Designing a nanobody against a TIGR02301 family protein

Target, a TIGR02301 family protein: MRYPFLMAGLLLIAAPAQAADDHTRSTYVTIVLQAFAAKVQCPNTDVAYQDLVQRAQQMQLPDGTTEQVRKAIAWMHTGGKMGEKQADDVMAEVAVATQMTDLDQRRLGMSNWCEKQKTSLAGLIRSKGG

Starting nanobody, numbered sequentially along the chain: QVQLVESGGGLVQAGGSLRLSCAASGFVVKYFNVGWYRQAPGKQRELVAAIALGGDTKYGDSVKGRFTISRGNAKNTVYLQMNSLSVEDTAVYYCARLLLPIDDLSEGDDLHYWGQGTQVTVSS

The two are predicted to dock like this:
């Protein structure tokens, strides 16, 4: 079941501000990581970067969070050759998101995982114009 | 792209020692569960050693006290020190990035990321 009443602020509407803040960044890290994974691993898929920036604003994350997370992912996934290492809590969130995404891809298969992302990341990923 | 490349295998006499290395790319070893499995001809792949994100370790019963797993975080590398080797240790040794908690590892699980393997042969 989708949560249609939750689309306008599922992560923010009903949750206490501090409890939502504790999980809000980790949820956003997962969203960003899965968008970039879809770009790399799914056919005809690109990231809508400015829409990721807007999503962070809608989730009331600090300005610059999208770039912080992007750098952390690049650092993690290149063994430190690209991007920038972030604070250990951000890096741990990236590692957890990586592990969860790898498991989902293995359990669903890549084709099914890619189809799932078209719905779950609607507006955050786009076709490359094909 | 996750890649694991083992090295350090070879021929060694019983009672000897060998150190295996696993160069990792596409992830930072410090933040993941990593380990070693081995497979002898005609046998199922079995856990040798694993080290968790938090540093906890797990060893197969037949290698406890003889083998030590460690991480070289500066070199993004996983090591297996093998001491007091016997012919029963002859196998292909595989480095792995483990997708499950080290307490939930099972033999024959193909969910992990695997290296190509390095042969260890112990002669009497």
């Amino acid at each position: 079941m989708r949560y249609p009443f939750l689309m306008a602020g599922l992560l923010l509407i009903a949750a206490p501000a501090q409890a939502a803040d504790d999980h809000t960044r980790s949820t956003y890290v997962t969203i960003v990581l899965q968008a970039f994974a879809a770009k790399v691993q799914c056919p005809n898929t690109d990231v809508a970067y400015q829409d990721l920036v807007q999503r962070a604003q809608q989730m009331q994350l600090p300005d610059g969070t999208t770039e912080q997370v992007r750098k952390a992912i690049a650092w993690m996934h290149t063994g430190g050759k690209m991007g920038e290492k972030q604070a250990d809590d951000v890096m741990a969130e990236v590692a957890v998101a990586t592990q969860m995404t790898d498991l989902d891809q293995r359990r669903l298969g890549m084709s099914n995982w890619c189809e799932k992302q078209k719905t779950s990341l609607a507006g955050l990923i786009r076709s490359k114009g094909g | 792209q996750v890649q694991l490349v083992e090295s350090g295998g070879g021929l060694v006499q019983a009672g000897g020692s060998l150190r295996l290395s696993c160069a990792a790319s596409g992830f930072v070893v410090k933040y993941f569960n990593v380990g070693w499995y081995r497979q002898a001809p005609g046998k199922q792949r079995e856990l040798v050693a694993a080290i968790a994100l938090g540093g906890d370790t797990k060893y197969g019963d037949s290698v406890k006290g003889r083998f030590t797993i460690s991480r070289g975080n500066a070199k993004n590398t996983v090591y297996l020190q093998m001491n007091s080797l016997s012919v029963e240790d002859t196998a292909v040794y595989y480095c792995a990035r483990l997708l499950l908690p080290i307490d939930d590892l099972s033999e024959g699980d193909d969910l992990h990321y695997w290296g190509q393997g390095t042969q260890v042969t112990v002669s009497s």

Every structure and binding outcome described here is a computed prediction, not a measurement.

Round 1. Once Arg97His and Leu111Tyr are in CDR3, predicted affinity is lower. In the starting design, Arg97 hydrogen bonds to target Gln99 and forms a salt bridge with target Asp102, while Leu111 only grazes target Arg106. The variant cannot be placed reliably on the target. Histidine is shorter than arginine and mostly neutral, so losing the salt bridge is a likely cause, though the tyrosine may contribute. The starting sequence remains the working design.

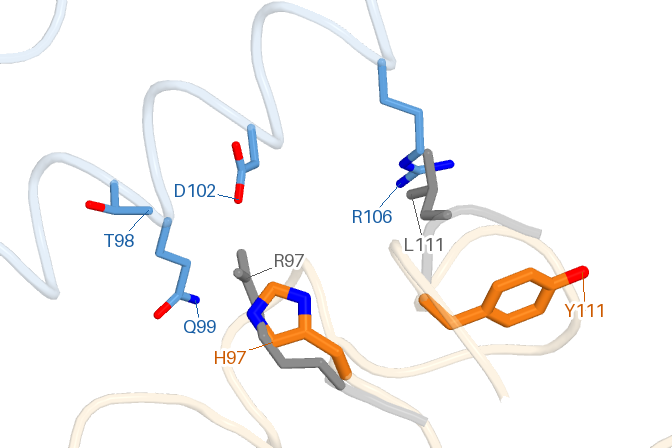
Arg97His and Leu111Tyr, with old side chains in gray, new ones in orange, and target Thr98, Gln99, Asp102 and Arg106 in blue. These views use one predicted model apiece and draw its polar contacts as dashes; a bond that most other predictions lack is treated as absent in the text.

Round 2. With Leu53Arg in CDR2 and Tyr113Phe in CDR3, the modelled association with the target seems to improve. Leu53 has no consistent contact, whereas the longer arginine just reaches target Ala92. Phe113 gives up the tyrosine's hydrogen bond to target Asp102 but still lies against that residue and Arg106, suggesting that the hydroxyl is dispensable. Either swap could account for the gain, and both enter the working design.

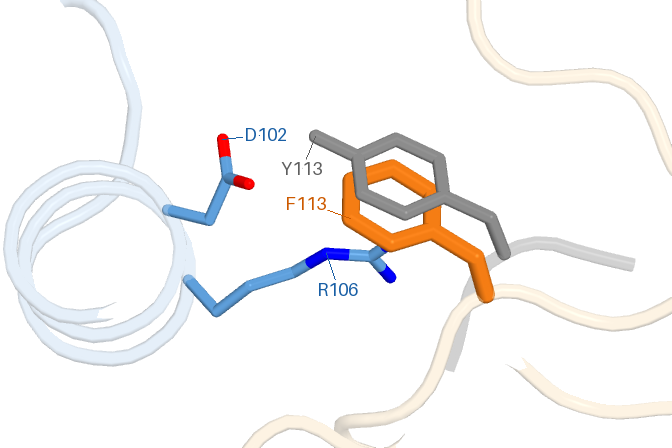
Tyr113Phe beside target Asp102 and Arg106.

Round 3. Carrying Lys30Arg in CDR1 and Leu98His, Glu107Ser and Leu111Asp in CDR3, the binder is predicted to attach more firmly. Arg30 keeps the salt bridge to target Asp88 without the lysine's close approach to the positive target Lys85. His98 preserves a backbone hydrogen bond to target Gln99, and position 107 stays clear of the target. Asp111 only brushes target Arg106, but brings a complementary charge. Nearby, binder Leu99 gains a backbone hydrogen bond to target Gln99 and packing against Arg106, and binder Asp110 gains a backbone hydrogen bond to that arginine. Better charge matching may be the reason, and all four swaps are carried forward.

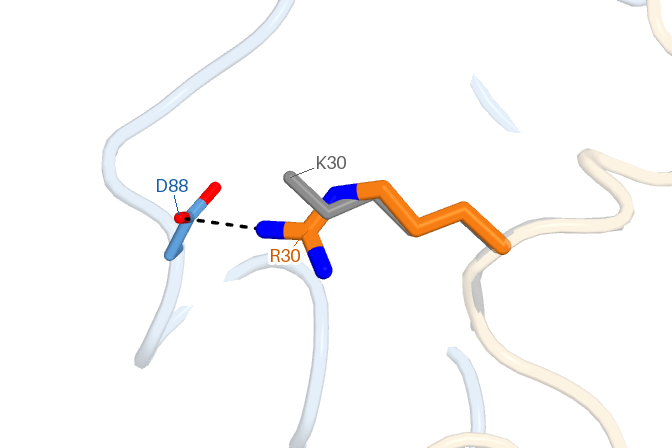
Lys30Arg beside target Asp88.

Round 4. The Gly26Leu variant loses a great deal of predicted affinity. This CDR1 glycine skims target Met76 and His77, and leucine adds only a faint contact with Gly79. Binder Phe32 picks up packing against target Gln99, while binder Leu99 loses its backbone hydrogen bond there. These small shifts hardly explain so large a drop; perhaps the loop needs a backbone shape that glycine adopts more easily. Gly26 stays.

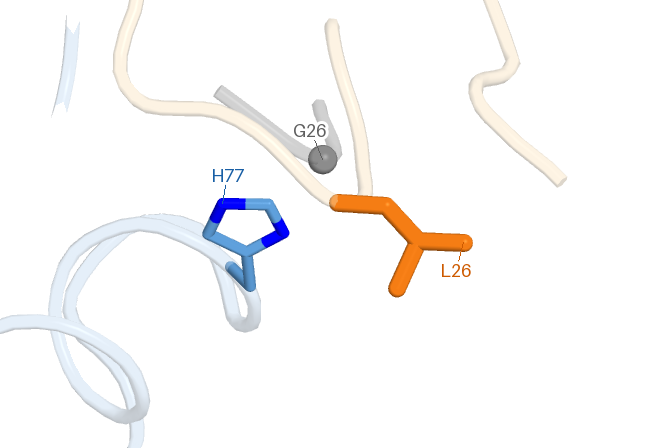
Gly26Leu near target His77.

Round 5. Once Leu100Lys is in CDR3, affinity is expected to be about unchanged. The leucine lightly touches target Leu103, the lysine lightly touches target Gln99, and binder Leu99 stops packing against target Arg106. A hydrophobic and a charged side chain fare alike, which suggests that neither contributes much. The working design keeps Leu100.

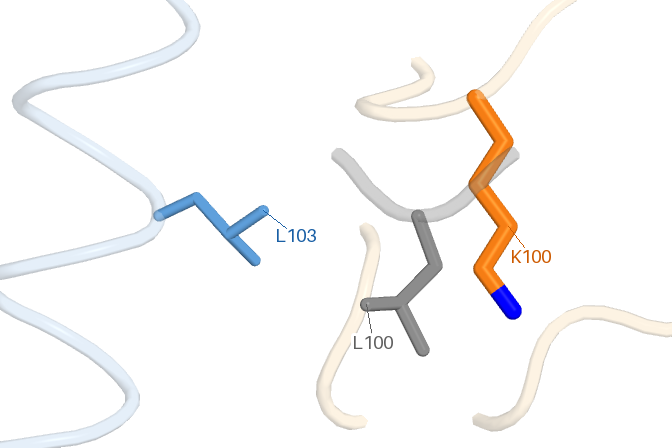
Leu100Lys near target Leu103.

Round 6. With Val28Pro in CDR1, the predicted association deteriorates sharply. Valine nestles against target Trp75, Met76 and Gly79, and proline retains only the first two. Over in CDR3, Arg97 and His98 both lose their hydrogen bonds to target Gln99. Proline restricts the backbone, so it may reshape CDR1 enough to shift how the whole binder sits. The swap is dropped.

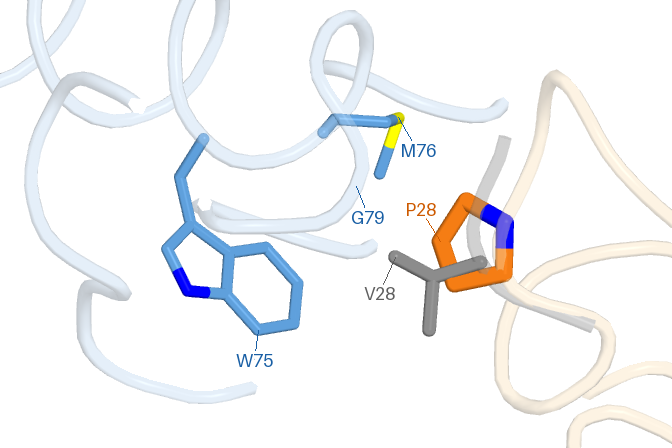
Val28Pro with target Trp75, Met76 and Gly79.

Round 7. Carrying Val28Thr, the binder is expected to attach far less firmly. Valine's packing against target Trp75, Met76 and Gly79 gives way to a model with no dependable binding arrangement. Threonine has nearly the same shape but replaces a methyl group with a hydroxyl, so the likely lesson is that this patch needs a nonpolar partner. Val28 stays.

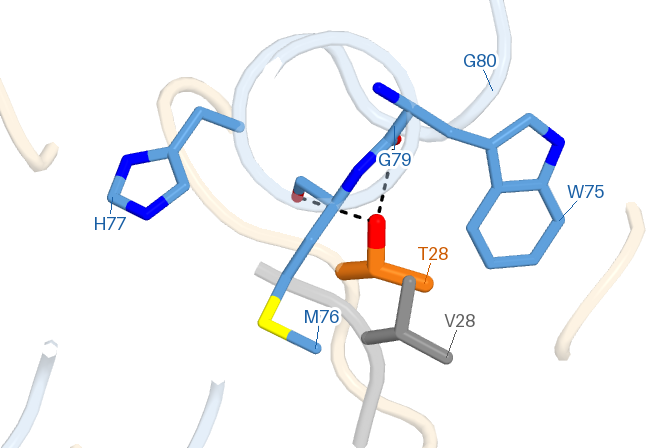
Val28Thr with target Trp75, Met76, His77, Gly79 and Gly80.

Round 8. The variant combining Tyr31Phe and Phe32Val in CDR1 with Leu99Gln and Phe113Arg in CDR3 loses much of its predicted affinity. In the working design, Tyr31 rests on target Trp75, Met76 and Met91 and hydrogen bonds to Asp88, while Phe32 covers target Met76, Ala95 and Thr98. Binder Leu99 lies against target Asp102, Leu103 and Arg106, and Phe113 also meets Asp102. The variant finds no convincing fit, plausibly because both loops lose hydrophobic packing and Tyr31's hydroxyl goes too. No single swap can be blamed, and none is kept.

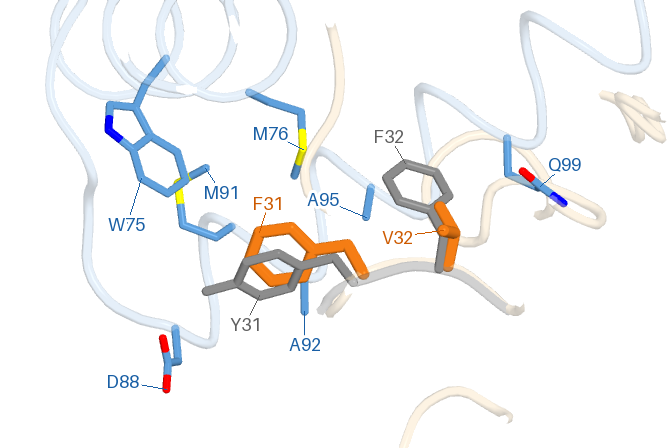
Tyr31Phe and Phe32Val, overlaid on the earlier design's pose, with target residues including Trp75, Met76, Asp88, Met91 and Ala95.

Round 9. Once Gly26Asp, Val28Ala and Arg30Leu are in CDR1 and Asp111Gly is in CDR3, computed affinity is far lower. The complex is too uncertain to read new contacts from. Alanine offers less surface to target Trp75 and Met76, and leucine cannot replace Arg30's salt bridge to target Asp88. Gly26 and Asp111 make only glancing contacts, but changing them alters flexibility and charge. Any of these could matter, and all four are discarded.

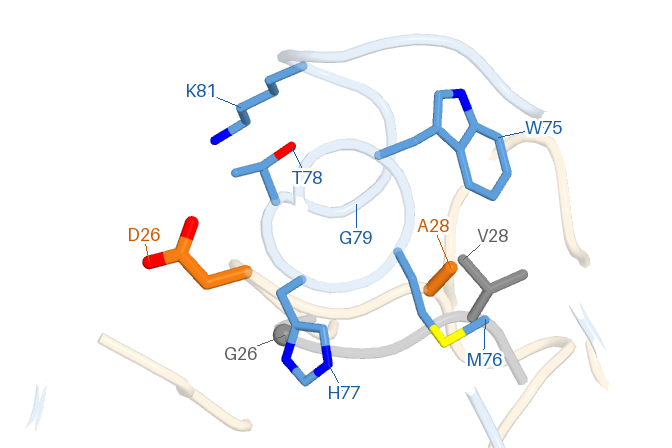
Val28Ala and Gly26Asp with target Trp75 through Gly79 and Lys81.

Round 10. With Arg97Tyr and Asp110Ile in CDR3, the modelled association seems to deteriorate severely. Beforehand, Arg97 engages target Gln99 and Asp102, and Asp110 makes a backbone hydrogen bond to target Arg106. Afterwards the binder has no well-defined position. As in round 1, removing the positive charge that faces Asp102 is a reasonable suspect, but again a second swap clouds the comparison. Neither is adopted.

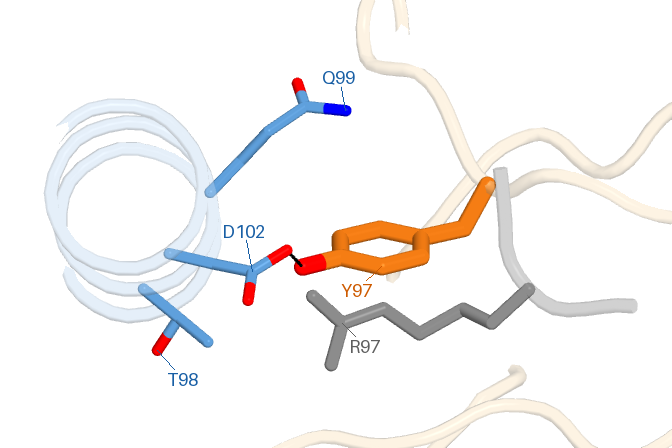
Arg97Tyr with target Thr98, Gln99 and Asp102.

Round 11. Carrying Phe27Leu and Tyr31Phe in CDR1 and Asp110Lys and Asp111Thr in CDR3, the binder is predicted to attach much less firmly. No trustworthy complex emerges. Phe27 only skims target Met76, though it might support the loop, and Phe31 lacks the hydroxyl that bonds to target Asp88. The CDR3 swaps remove two negative charges and add a positive one near target Arg106, which probably repels it. These effects cannot be separated, and the working design stands.

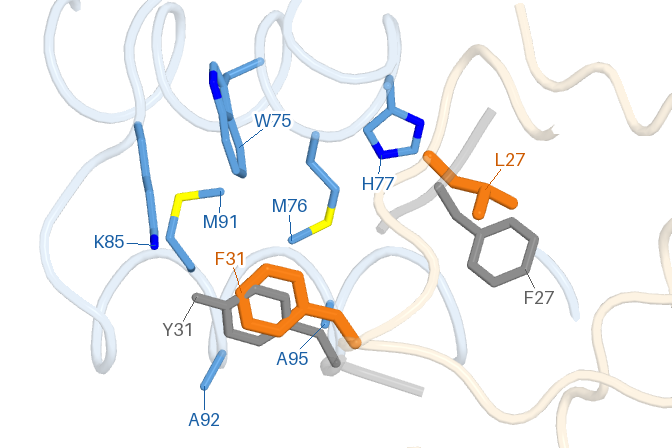
Tyr31Phe and Phe27Leu with target residues including Trp75, Met76, His77 and Met91.

Round 12. The Asp111Leu variant, which undoes one swap from round 3, loses predicted affinity. Either side chain just brushes target Arg106. However, binder Leu99 loses its backbone hydrogen bond to target Gln99 and its packing against Asp102 and Arg106, while binder Phe32 gains contact with Gln99. Since this swap comes alone, it shows that aspartate is preferred here, perhaps because its attraction to Arg106 helps seat CDR3. Asp111 stays.

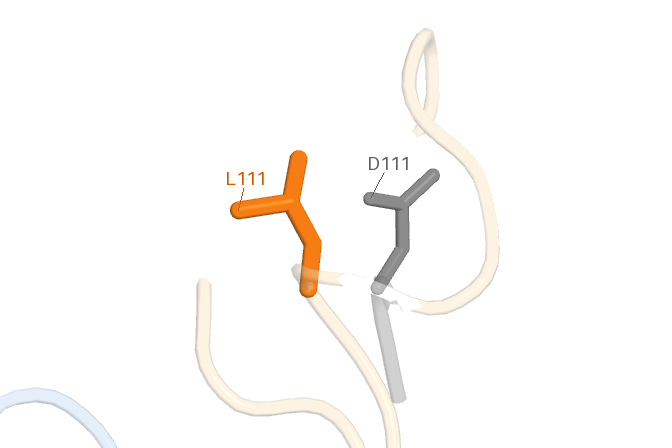
Asp111Leu, with no target residue near enough to be drawn.

Round 13. Once Phe32Leu is in CDR1, affinity is predicted to be far lower. The phenylalanine spans target Met76, Ala95 and Thr98, and with leucine the binder cannot be positioned with any certainty. Leucine is also hydrophobic, so this site seems to need the size and flat face of the ring. Phe32 is retained.

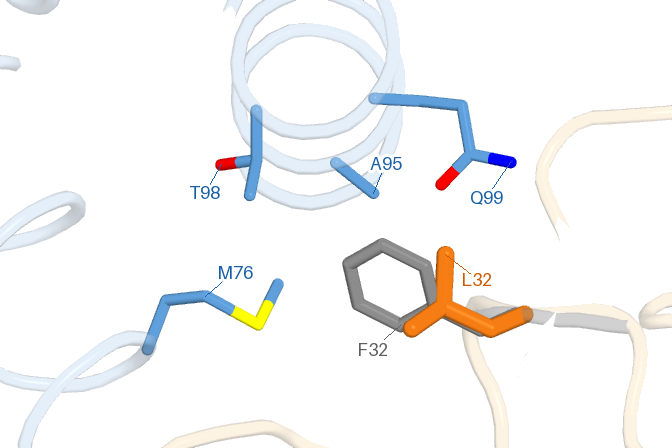
Phe32Leu, overlaid on the earlier design's pose, with target Met76, Ala95, Thr98 and Gln99.

Round 14. With Val28Ile and Arg30Lys in CDR1, the computed association seems to weaken. Isoleucine meets target Trp75, Met76 and Gly79 just as valine does. Lysine keeps the salt bridge to target Asp88 but again sits close to target Lys85. Meanwhile, packing against target Arg106 passes from binder Leu99 to Asp110. Renewed charge repulsion would fit round 3, although isoleucine's extra bulk could also be responsible. Both swaps are dropped.

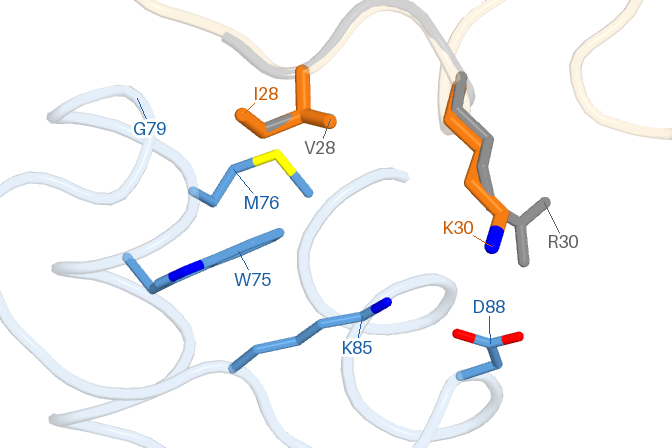
Val28Ile and Arg30Lys with target Trp75, Met76, Gly79, Lys85 and Asp88.

Round 15. Carrying Leu99Tyr in CDR3, the binder is expected to hold the target far less firmly. The leucine fits against target Asp102, Leu103 and Arg106 and makes a backbone hydrogen bond to target Gln99, whereas the tyrosine variant has no reliable placement. A long, rigid ring is probably too much for this spot on the helix. Leu99 stays.

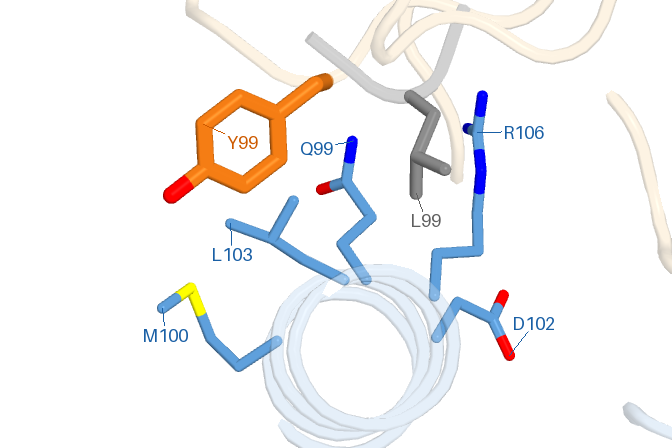
Leu99Tyr with target Gln99, Met100, Asp102, Leu103 and Arg106.

Round 16. The Leu100Gly variant gains a great deal of predicted affinity. Where leucine only grazes target Leu103, glycine makes a backbone hydrogen bond to target Gln99. Binder Ile102 now settles onto target Ala95 and Val96, and Arg53 hydrogen bonds to the backbone of target Ala92. In exchange, binder Leu99 and Asp110 lose their backbone hydrogen bonds to the target. Given that lysine makes little difference here, the benefit probably comes from shedding the side chain and freeing the backbone, letting CDR3 lie closer to the helix. Gly100 joins the working design.

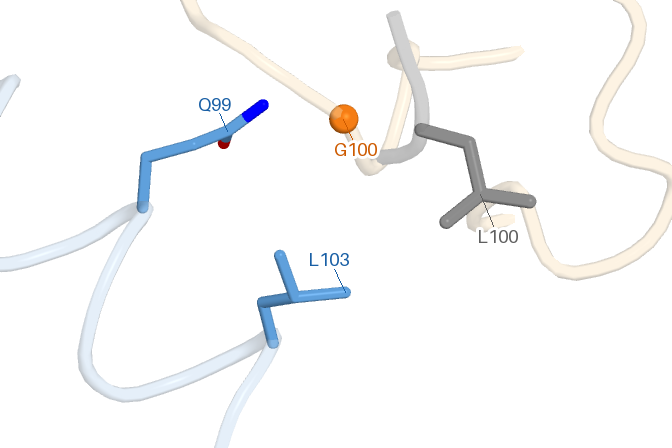
Leu100Gly with target Gln99 and Leu103.

Round 17. Once Tyr31Asp is in CDR1 and Gly100Thr, Ile102Phe and His112Asp are in CDR3, modelled affinity is far lower. The variant yields no credible complex. Asp31 removes the ring that lies on target Trp75, Met76 and Met91 and could repel Asp88. Threonine may disturb Gly100's backbone bond to target Gln99, and phenylalanine may crowd Ile102's site on target Ala95, Val96 and Gln99. His112 has only a faint contact with target Arg106 to lose. The causes remain entangled, and nothing is kept.

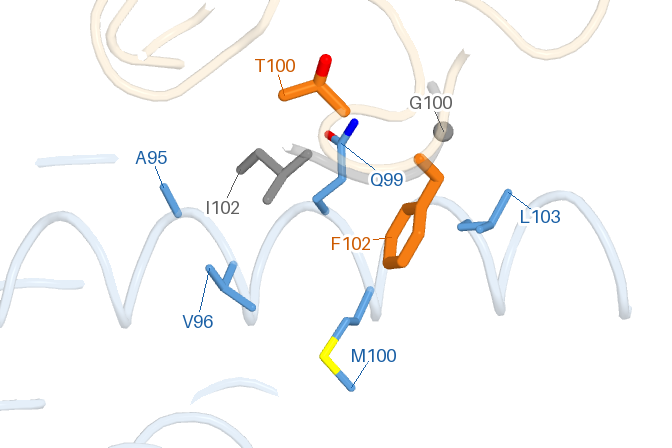
Ile102Phe and Gly100Thr, overlaid on the earlier design's pose, with target Ala95, Val96, Gln99, Met100 and Leu103.

Round 18. With Arg53Ser in CDR2 and Gly100Leu, Ser106Thr and Asp111Leu in CDR3, the predicted association deteriorates greatly. Ser53 and Leu100 lose the hydrogen bonds to target Ala92 and Gln99, respectively, and binder Ile102 comes away from target Ala95, Val96 and Gln99. Asp111, which by now packs and forms a salt bridge with target Arg106, becomes a leucine resting on target Leu103. Binder position 106 has no lasting contact either way. Rounds 12 and 16 suggest that the two leucines explain at least part of the drop. All four swaps are rejected.

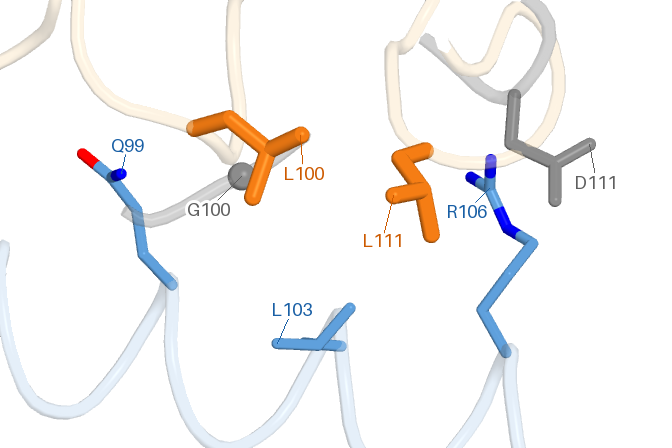
Asp111Leu and Gly100Leu with target Gln99, Leu103 and Arg106.

The best design overall is the one from round 16, carrying Lys30Arg, Leu53Arg, Leu98His, Leu100Gly, Glu107Ser, Leu111Asp and Tyr113Phe. It is predicted to bind far better than the starting nanobody, and its interface is modelled with confidence.

Final sequence: QVQLVESGGGLVQAGGSLRLSCAASGFVVRYFNVGWYRQAPGKQRELVAAIARGGDTKYGDSVKGRFTISRGNAKNTVYLQMNSLSVEDTAVYYCARHLGPIDDLSSGDDDHFWGQGTQVTVSS

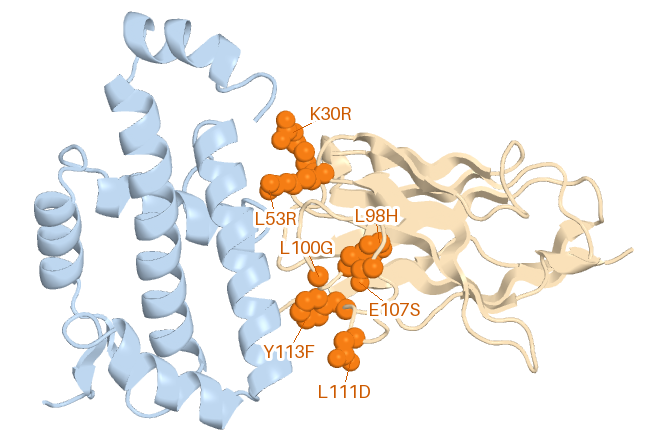
The final complex, with the target in pale blue, the binder in pale orange and side chains that differ from the start as orange spheres.

In CDR1, the predictions favor closely fitted hydrophobic side chains around target Trp75 and Met76. Single swaps support valine at 28, phenylalanine at 32 and the neighboring glycine at 26. Tyrosine at 31 and arginine at 30 both engage target Asp88, though the evidence for them comes only from combined swaps.

Along the target helix from Ala92 to Arg106, they favor complementary charges, with binder Arg97 facing target Asp102 and binder Asp111 facing target Arg106. They also favor leucine at binder position 99 and glycine at 100, which appears to let binder Ile102 pack against the helix. Binder Arg53 and the backbone of His98 add hydrogen bonds, and Phe113 adds a ring against target Asp102.

The binder changes to avoid, according to these predictions, are proline or a polar side chain at 28, a smaller aliphatic residue at 32, tyrosine at 99, leucine at 26, 100 or 111, and probably any loss of the positive charge at 97.